Reading an antibody interface with y4dJ

Our starting design is an antibody Fv that sits across helices and adjoining loops of y4dJ, an uncharacterized HTH-type transcriptional regulator from Sinorhizobium fredii.

Target: MDMRKLVGSNFARLRREKGLTQEEVEARSGFSQQYLSSLERGRRNPTVITLYELAQALGVSHVELVTPTDETPFGTR

Starting design: VH: QVQLQESGPGLVKPSQTLSLTCSFSGFSLSYFGYNAGWIRQPSGKGLEWLAYIGYGDRTRYNPSLKSRLTISKDTSKNQVSLKITSVTAADTAVYFCARIRPNTFDYWGQGTLVTVSS VL: DIQMTQSTSSLSASVGDRVTITCRASQRINKFLAWYQQKPGKAVKLLIYYADKLQSGVPSRFSGSGSGTDYTLTISSLQQEDFATYFCQQDLPLPWTFGQGTKLEIK

Modelled complex:
């Protein structure tokens, strides 16, 4: 399991579930759209503190960012 | 118990810098998940968000005042400070500090009145 | 900037009444909305966050609802201590903005 791809996939899913664009996440949190795009593609390895701050930007628990779901390689199947 | 207390000068002359301090008790600014910010309310008017500072020291400012604002924190003193430069009568207001968690102001101070007058 | 409008600036009611306060956003905010209670000389109190979630320690007679641009705060049975000014706030984009307030007065 690539944890960077897991976190990126979860972030994209949770962001869409909240009805947020990457631009809106930037506007409310200050994480740049460039950073968020790289994160969602699994190209970022955030620190534990940054992971928590990313979850706060979506209004979710940081636990949800690291939990496999249906949209991960190890989802429902 | 979570408590916030603002401290400010009461009276400031136009063109000077307004400095405010917020002291926190019942929690530590060094714990993750705790952000802080400042809101003001001119007499008989609505609330205006001014600034916030995050646990990771990221800062954000209301664009209408951004060049005049500086927010900072001192975790050793459990304090957050706000400076507003070049004040005018329009900056007369009650100033509140607040804890932000996760994205709402969950605890507020009682506010401190700052009057800008010659 | 997103404008938050509370169309009623003041509302009269009696103890025991059911009261509804409304708030409208100029753009969709998709439940990124909070409600606050303000009394003179006292710290502002968070009541509701994410449109309908009750803050810890807030009495269950307070509730929130809404989606998109239209939101409500409801007090199911008004108590003496509930006479205050109520503000909505959006927390979707910065700058975070507040409604102008609805003052709830004794009839």
């Amino acid at each position: 399991m690539d944890m960077r791809k897991l976190v990126g996939s979860n972030f994209a899913r949770l962001r869409r579930e909240k009805g947020l664009t990457q631009e809106e996440v930037e506007a409310r949190s200050g994480f740049s759209q460039q950073y968020l795009s790289s994160l969602e593609r699994g190209r970022r390895n955030p620190t534990v503190i940054t992971l928590y701050e990313l979850a706060q930007a979506l209004g979710v628990s940081h636990v949800e960012l690291v939990t496999p779901t249906d949209e991960t390689p190890f989802g429902t199947r | 118990q979570v408590q916030l207390q603002e401290s400010g000068p009461g009276l400031v002359k136009p063109s000077q810098t307004l400095s405010l301090t917020c002291s926190f008790s019942g929690f530590s600014l060094s714990y993750f998940g705790y952000n802080a910010g400042w809101i003001r309310q001119p007499s008989g008017k609505g609330l205006e968000w001014l600034a916030y500072i995050g646990y990771g020291d990221r800062t954000r400012y209301n664009p209408s005042l951004k060049s005049r604002l500086t927010i900072s924190k001192d975790t050793s003193k459990n304090q957050v400070s706000l400076k507003i430069t070049s004040v005018t009568a329009a900056d007369t207001a009650v100033y509140f500090c607040a804890r932000i968690r996760p994205n709402t102001f969950d605890y507020w101070g009682q506010g401190t009145l700052v009057t800008v007058s010659s | 900037d997103i404008q938050m409008t509370q169309s009623t600036s003041s509302l009269s009611a009696s103890v025991g009444d059911r009261v509804t306060i409304t708030c409208r956003a100029s753009q969709r905010i998709n439940k990124f909305l909070a409600w606050y209670q303000q009394k003179p000389g006292k710290a502002v109190k968070l009541l509701i966050y994410y449109a309908d979630k009750l803050q810890s320690g807030v009495p269950s007679r307070f509730s929130g609802s809404g989606s998109g641009t239209d939101y409500t705060l409801t007090i199911s049975s008004l108590q003496q201590e509930d006479f205050a000014t109520y503000f909505c706030q959006q927390d979707l984009p910065l700058p975070w903005t507040f409604g102008q307030g609805t003052k709830l007065e004794i009839k």

Nothing here is measured: the structures are computed, and each outcome comes from comparing modelled interfaces. H: and L: mark the binder's heavy and light chains, each numbered sequentially; residues without a prefix belong to the target.

On the heavy side, H:F32 rests against Y52, H:R58 forms a salt bridge with E53, and H:P102 and H:N103 meet Q56. The light chain gathers L:F32, L:D91, L:L92 and L:L94 around R28. Each step makes its swaps in the working design, the best so far, and is judged against it.

1. What happens with H:Y52T + H:R60T, both in CDR-H2? Prediction: affinity is about the same, and neither swap is kept. H:T52 loses a faint touch on S29, and H:T60 leaves G30. The salt bridge from L:D91 to R28 also goes, suggesting that these contacts are dispensable here.

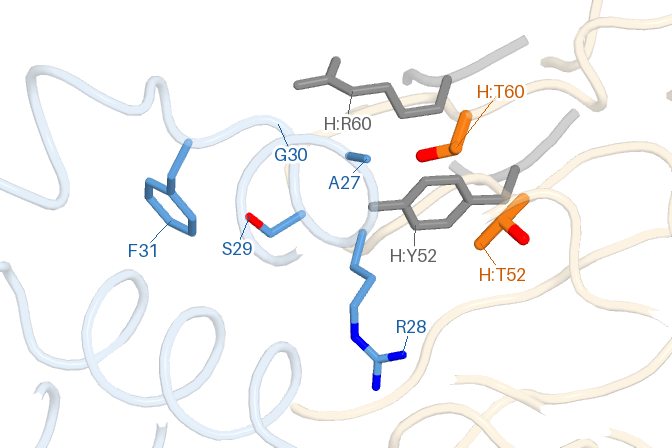
H:R60T and H:Y52T near target R28, S29 and G30, with old side chains gray, new ones orange and target residues blue. The close-ups each come from a single predicted structure, whose polar contacts are dashed; the discussion ignores those that don't recur across predictions.

2. How about H:G56N + H:R58I in the same loop? Prediction: the modelled interface holds level, so the starting design stays. Isoleucine cannot form arginine's salt bridge with E53, but H:N56 hydrogen-bonds to that glutamate, as the glycine backbone did, and may partly compensate.

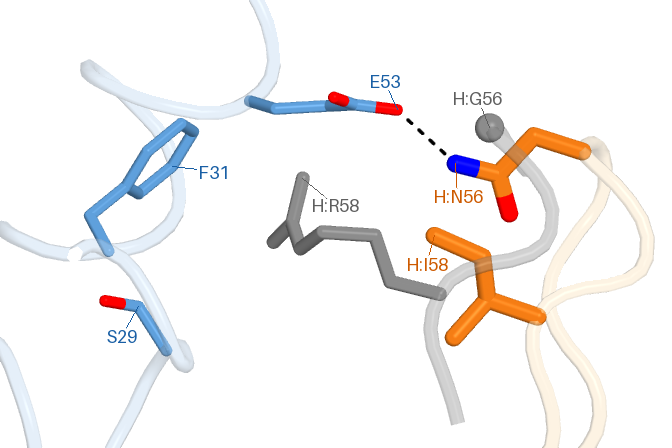
H:R58I and H:G56N beside target S29, F31 and E53.

3. What follows from H:Y55F + H:N103D + L:L92F? Prediction: binding diminishes, and the swaps are dropped. The original residues lean on I49, bond to the Q56 backbone and bond to R28, respectively. The variant cannot be placed reliably on the target, so contacts offer no explanation.

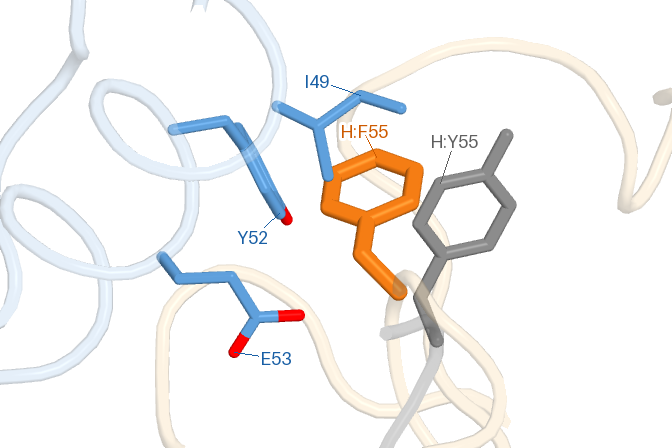
H:Y55F with target I49, Y52 and E53.

4. Suppose CDR-L3 takes L:L92Q + L:P93W? Prediction: affinity falls, and we keep the working design. Beforehand, the leucine backbone bonds to R28 and the proline grazes A27 and R28. Afterwards the binding position is uncertain, and neither swap can be singled out.

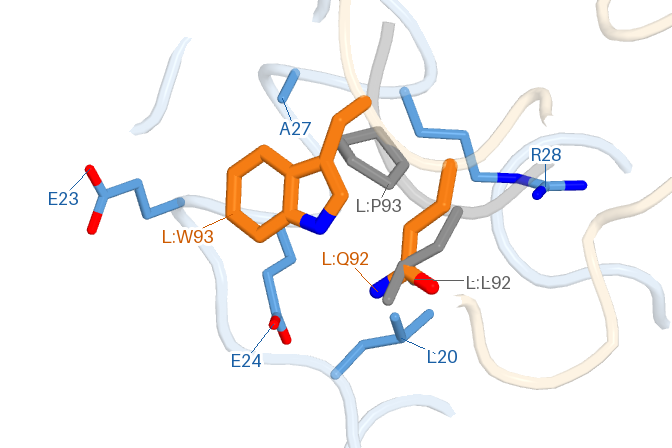
L:L92Q and L:P93W near target E24, A27 and R28.

5. What does H:G33I + H:N103G do? Prediction: binding is little changed, and the pair is set aside. In CDR-H1, H:I33 lies against Y52 and makes backbone hydrogen bonds to Y52 and Q56, which glycine only brushed. Losing the H:N103 bond to Q56 and the H:R58 salt bridge may offset this.

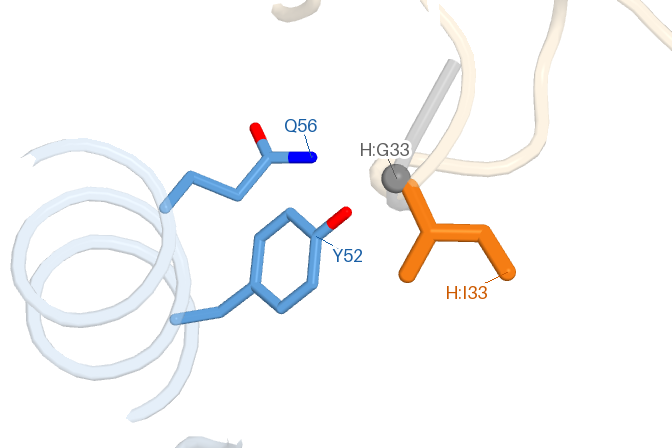
H:G33I beside target Y52 and Q56.

6. And H:R58T + L:D91H? Prediction: the modelled interface deteriorates, so both are discarded. The swaps remove the charged partners of E53 and R28 together. That could be the cost, but there is no trustworthy pose to confirm it.

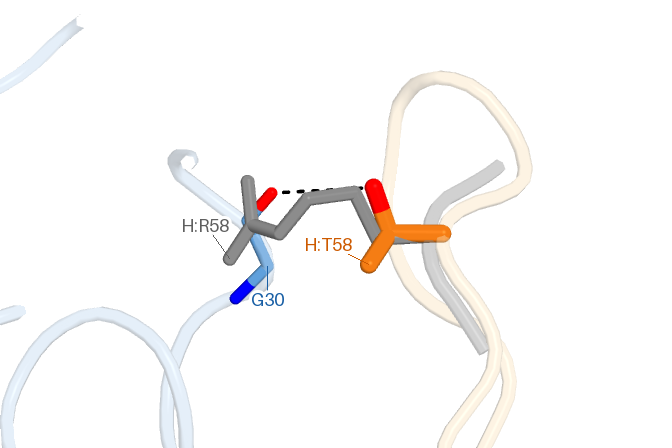
H:R58T near target G30, with the old binder laid onto the new pose.

7. What would you expect of H:G33P + H:P102Y? Prediction: affinity rises, and this becomes the working design. H:P33 settles against Y52 and bonds to it through the backbone. In CDR-H3, H:Y102 adds a backbone bond to Q56 and extends to G59 and V60. The rings plausibly bury more surface, though we cannot divide the credit.

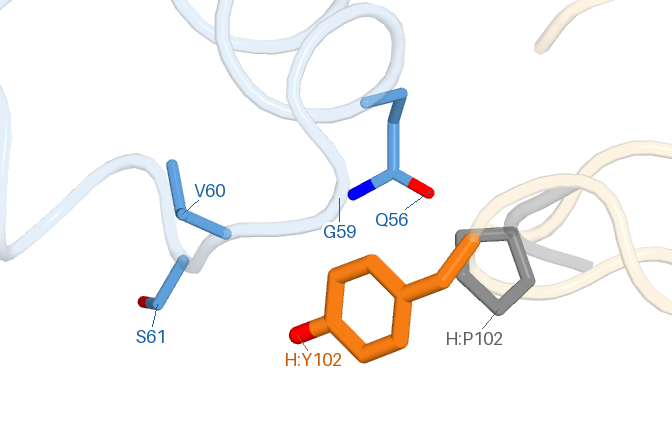
H:P102Y with target Q56, G59 and V60.

8. Where does H:P33I + H:Y102R + H:N103G lead? Prediction: affinity stays roughly level, and the working design stands. The pose shifts: H:I33 meets E53 instead of Y52, H:R102 pairs with E53 and bonds to R28 and Q56, and H:G103 bonds to the R28 backbone. CDR-H2 loses contacts meanwhile, so this looks like an even trade.

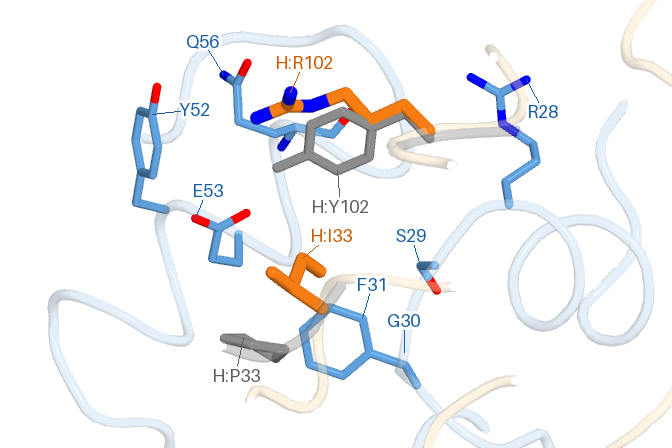
H:Y102R and H:P33I among target R28, Y52, E53 and Q56, with the old binder laid onto the new pose.

9. What about H:R60L + H:Y102S + L:L92M? Prediction: the modelled interface improves, and all three carry forward. H:L60 gives up a bond to the S29 backbone. H:S102 exchanges tyrosine's packing for a side-chain hydrogen bond to Q56, while flexible L:M92 reaches L20 and E24 and retains the backbone bond to R28. Either gain could contribute.

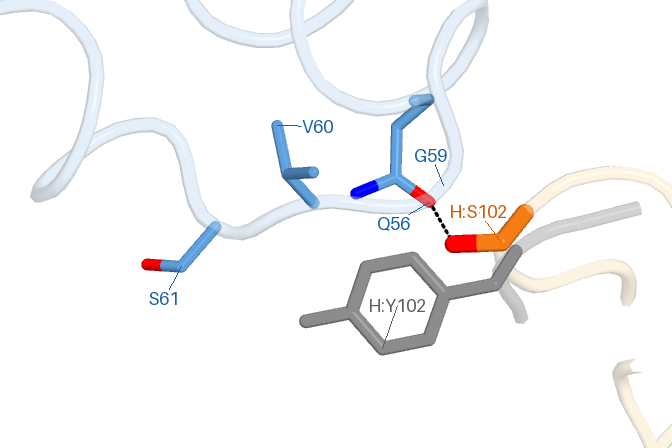
H:Y102S beside target Q56, G59 and V60.

10. How does H:N35D + H:Y55I fare? Prediction: binding hardly moves, and neither is adopted. In CDR-H1, H:D35 only skims Y52 and Q56, as asparagine did. H:I55 keeps I49 and adds Y52, but H:P33 lets go of that ring, perhaps cancelling the gain.

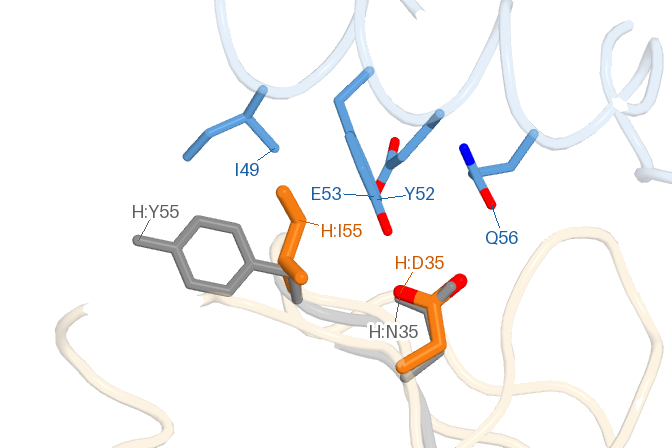
H:Y55I and H:N35D near target I49, Y52 and Q56.

11. What comes of H:S102I + L:D91N? Prediction: affinity falls, leaving the working design in place. Isoleucine touches G59 but lacks serine's hydroxyl for Q56. Neutral L:N91 retains the backbone bond to R28 without the salt bridge. Either polar loss may matter.

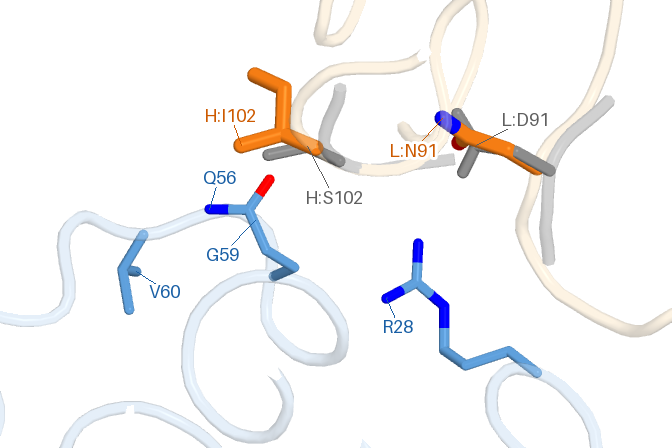
H:S102I and L:D91N with target R28, Q56 and G59.

12. What do you make of H:R58K + L:M92W? Prediction: the modelled interface deteriorates sharply, and the pair is rejected. Lysine still bonds to the S29 backbone but loses the E53 salt bridge and F31 contact. Tryptophan keeps methionine's partners, yet its bulk may disturb the fit, since heavy-chain contacts around Y52 and Q56 rearrange.

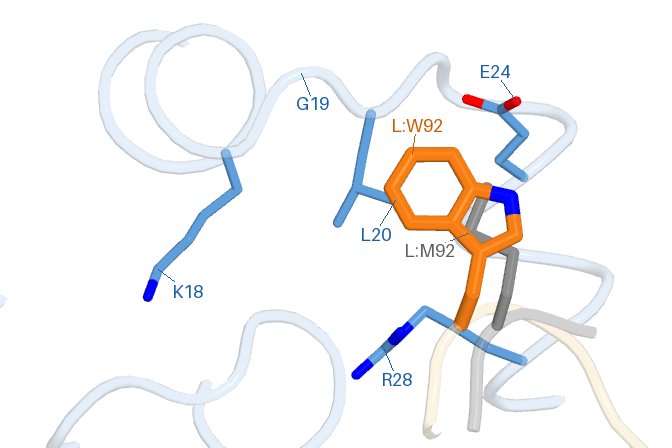
L:M92W near target L20, E24 and R28.

13. Suppose we make H:P33D + L:Y50L? Prediction: this diminishes binding, and we leave it behind. H:D33 hydrogen-bonds to Y52 but lacks proline's packing there. In CDR-L2, leucine loses tyrosine's contact with K18. Both rings may offer useful surface, although H:R58 also loses its salt bridge.

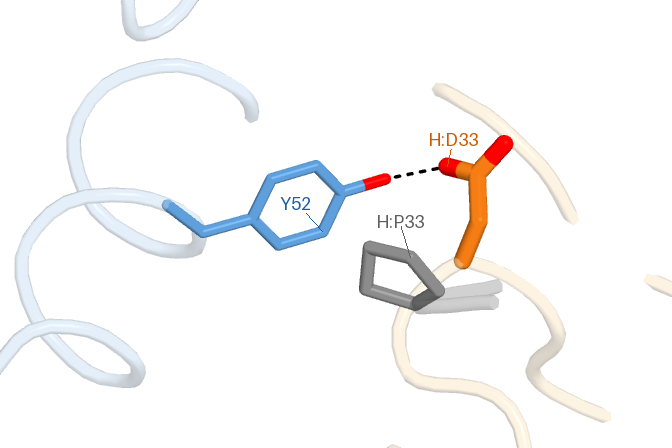
H:P33D beside target Y52.

14. What is the effect of L:M92Q + L:P93E? Prediction: affinity falls slightly, so neither stays. Glutamate rests on A27 as proline did, but glutamine sits only loosely by L20, E24 and R28. A polar amide may suit the hydrophobic L20 less well than methionine does.

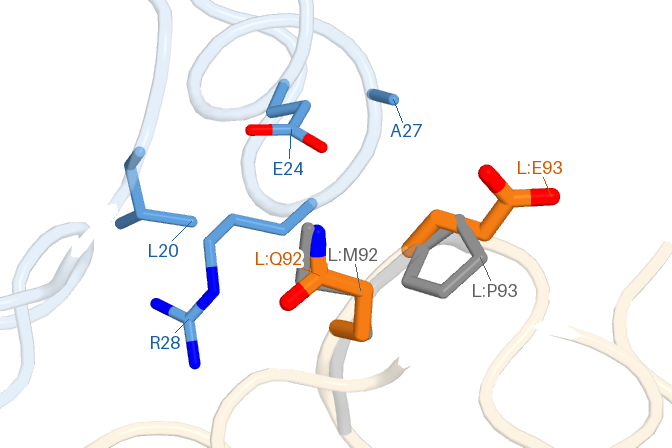
L:M92Q and L:P93E with target L20, E24, A27 and R28.

15. And L:K31N + L:L94T? Prediction: the pair boosts binding and enters the working design. Neither residue at L:31, in CDR-L1, holds a lasting target contact. L:T94 keeps the backbone pairing with A27, and its hydroxyl adds a bond to that same backbone. This is a plausible cause, though the heavy-chain contacts change too.

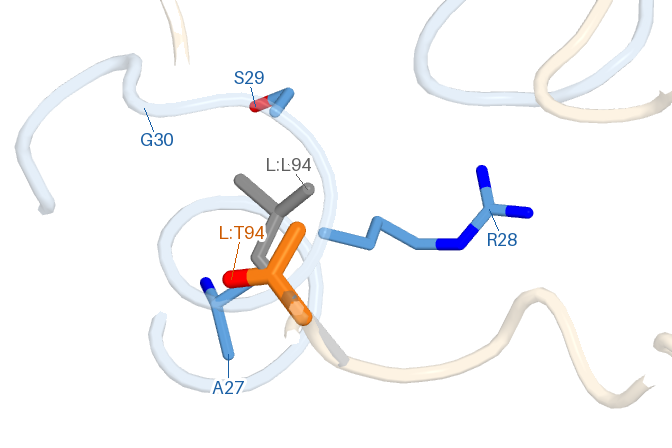
L:L94T beside target A27, R28 and S29.

16. What happens under H:S102P + L:P93S? Prediction: the modelled interface is about as good, and the swaps are not retained. Proline trades hydrogen bonds to Q56 for packing against Q56 and G59, while H:N35 picks up a Q56 bond, possibly compensating. L:S93 preserves the A27 contact.

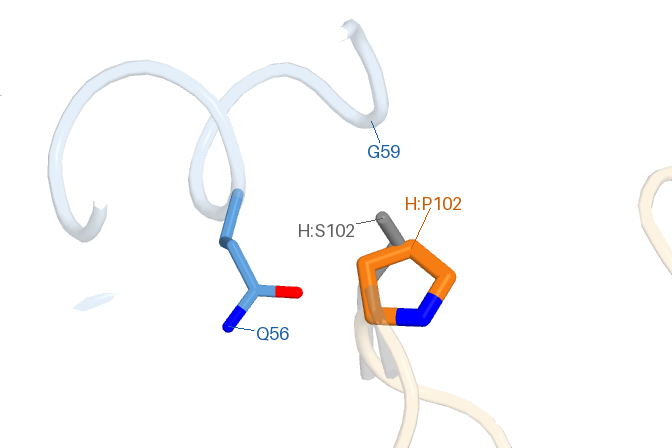
H:S102P near target Q56 and G59.

17. How about H:R101N + L:N30K? Prediction: affinity rises slightly, and both are kept. In CDR-H3, H:N101 hydrogen-bonds to Q56, which arginine merely grazed. In CDR-L1, L:K30 maintains the bond to the G19 backbone and adds a salt bridge with E24, a natural partner for a long, positive side chain.

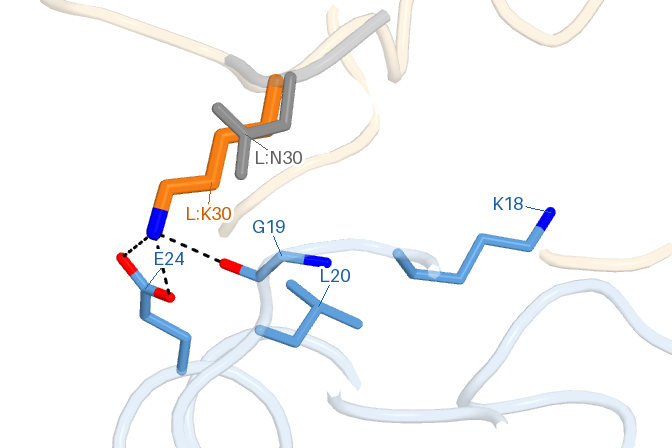
L:N30K with target G19, L20 and E24.

18. What does H:N35D + L:P93Y bring? Prediction: the modelled interface improves, giving a new working design. H:D35 moves its hydrogen bond from Q56 to Y52 and nestles against it, while L:Y93 covers A27 and R28 more closely than proline. H:N35D also appears in the neutral step 10, so any benefit from it seems to depend on context.

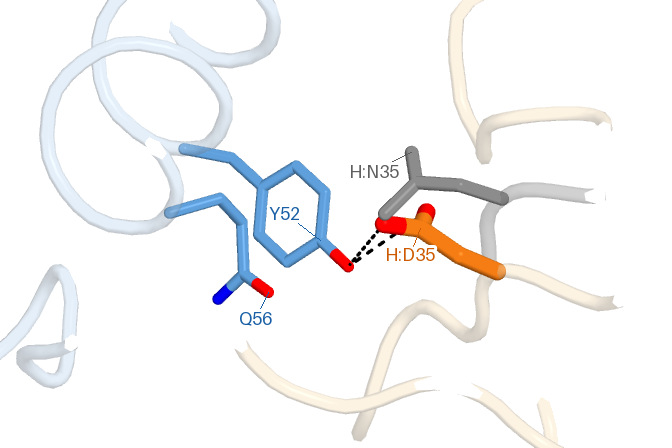
H:N35D beside target Y52 and Q56.

19. Where does H:R58N + L:D91W take us? Prediction: affinity falls steeply, and the working design is unchanged. H:N58 bonds to E53 instead of the S29 backbone. L:W91 keeps the backbone bond to R28 and reaches G59, but binder contacts with K18, L20 and Y52 are lost, perhaps because the large ring crowds the interface.

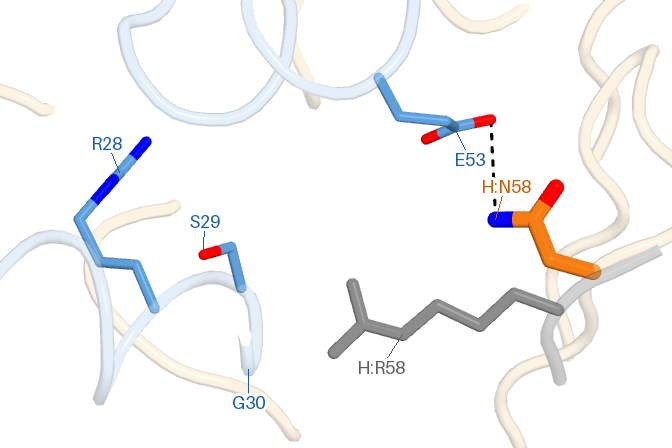
H:R58N near target S29, G30 and E53.

The best design is that of step 18, with a modelled interface far better than the start's. It carries H:G33P + H:N35D + H:R60L + H:R101N + H:P102S + L:N30K + L:K31N + L:L92M + L:P93Y + L:L94T.

Final design: VH: QVQLQESGPGLVKPSQTLSLTCSFSGFSLSYFPYDAGWIRQPSGKGLEWLAYIGYGDRTLYNPSLKSRLTISKDTSKNQVSLKITSVTAADTAVYFCARINSNTFDYWGQGTLVTVSS VL: DIQMTQSTSSLSASVGDRVTITCRASQRIKNFLAWYQQKPGKAVKLLIYYADKLQSGVPSRFSGSGSGTDYTLTISSLQQEDFATYFCQQDMYTPWTFGQGTKLEIK

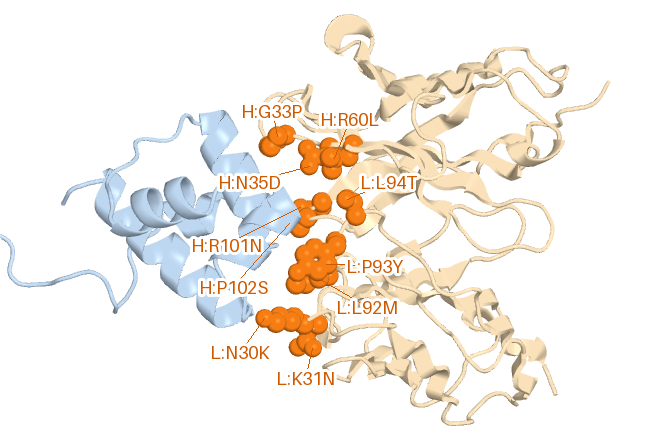
The final complex, with the target pale blue, the binder pale orange and side chains that differ from the start as orange spheres.

So what does this target want? Because swaps always come in groups, each preference is an inference. Around Y52 and Q56, the predictions favor nonpolar packing from proline at H:33 and tyrosine at H:55, with small hydrogen-bonding side chains at H:35 and H:102, although H:102 accepts quite varied residues. From K18 to R28, they favor lysine at L:30 facing E24, methionine at L:92 against L20, tyrosine at L:93 and threonine at L:94, with the aromatic rings at L:32 and L:50 retained.

They also favor keeping L:D91, whose every replacement accompanies a loss even though its salt bridge comes and goes, and, less consistently, H:R58 by the S29 backbone. The choices to avoid are aromatic residues or glutamine at L:92, and aspartate at H:33 combined with leucine at L:50. The steepest predicted losses pair a tryptophan at L:91 or L:92 with the replacement of H:R58.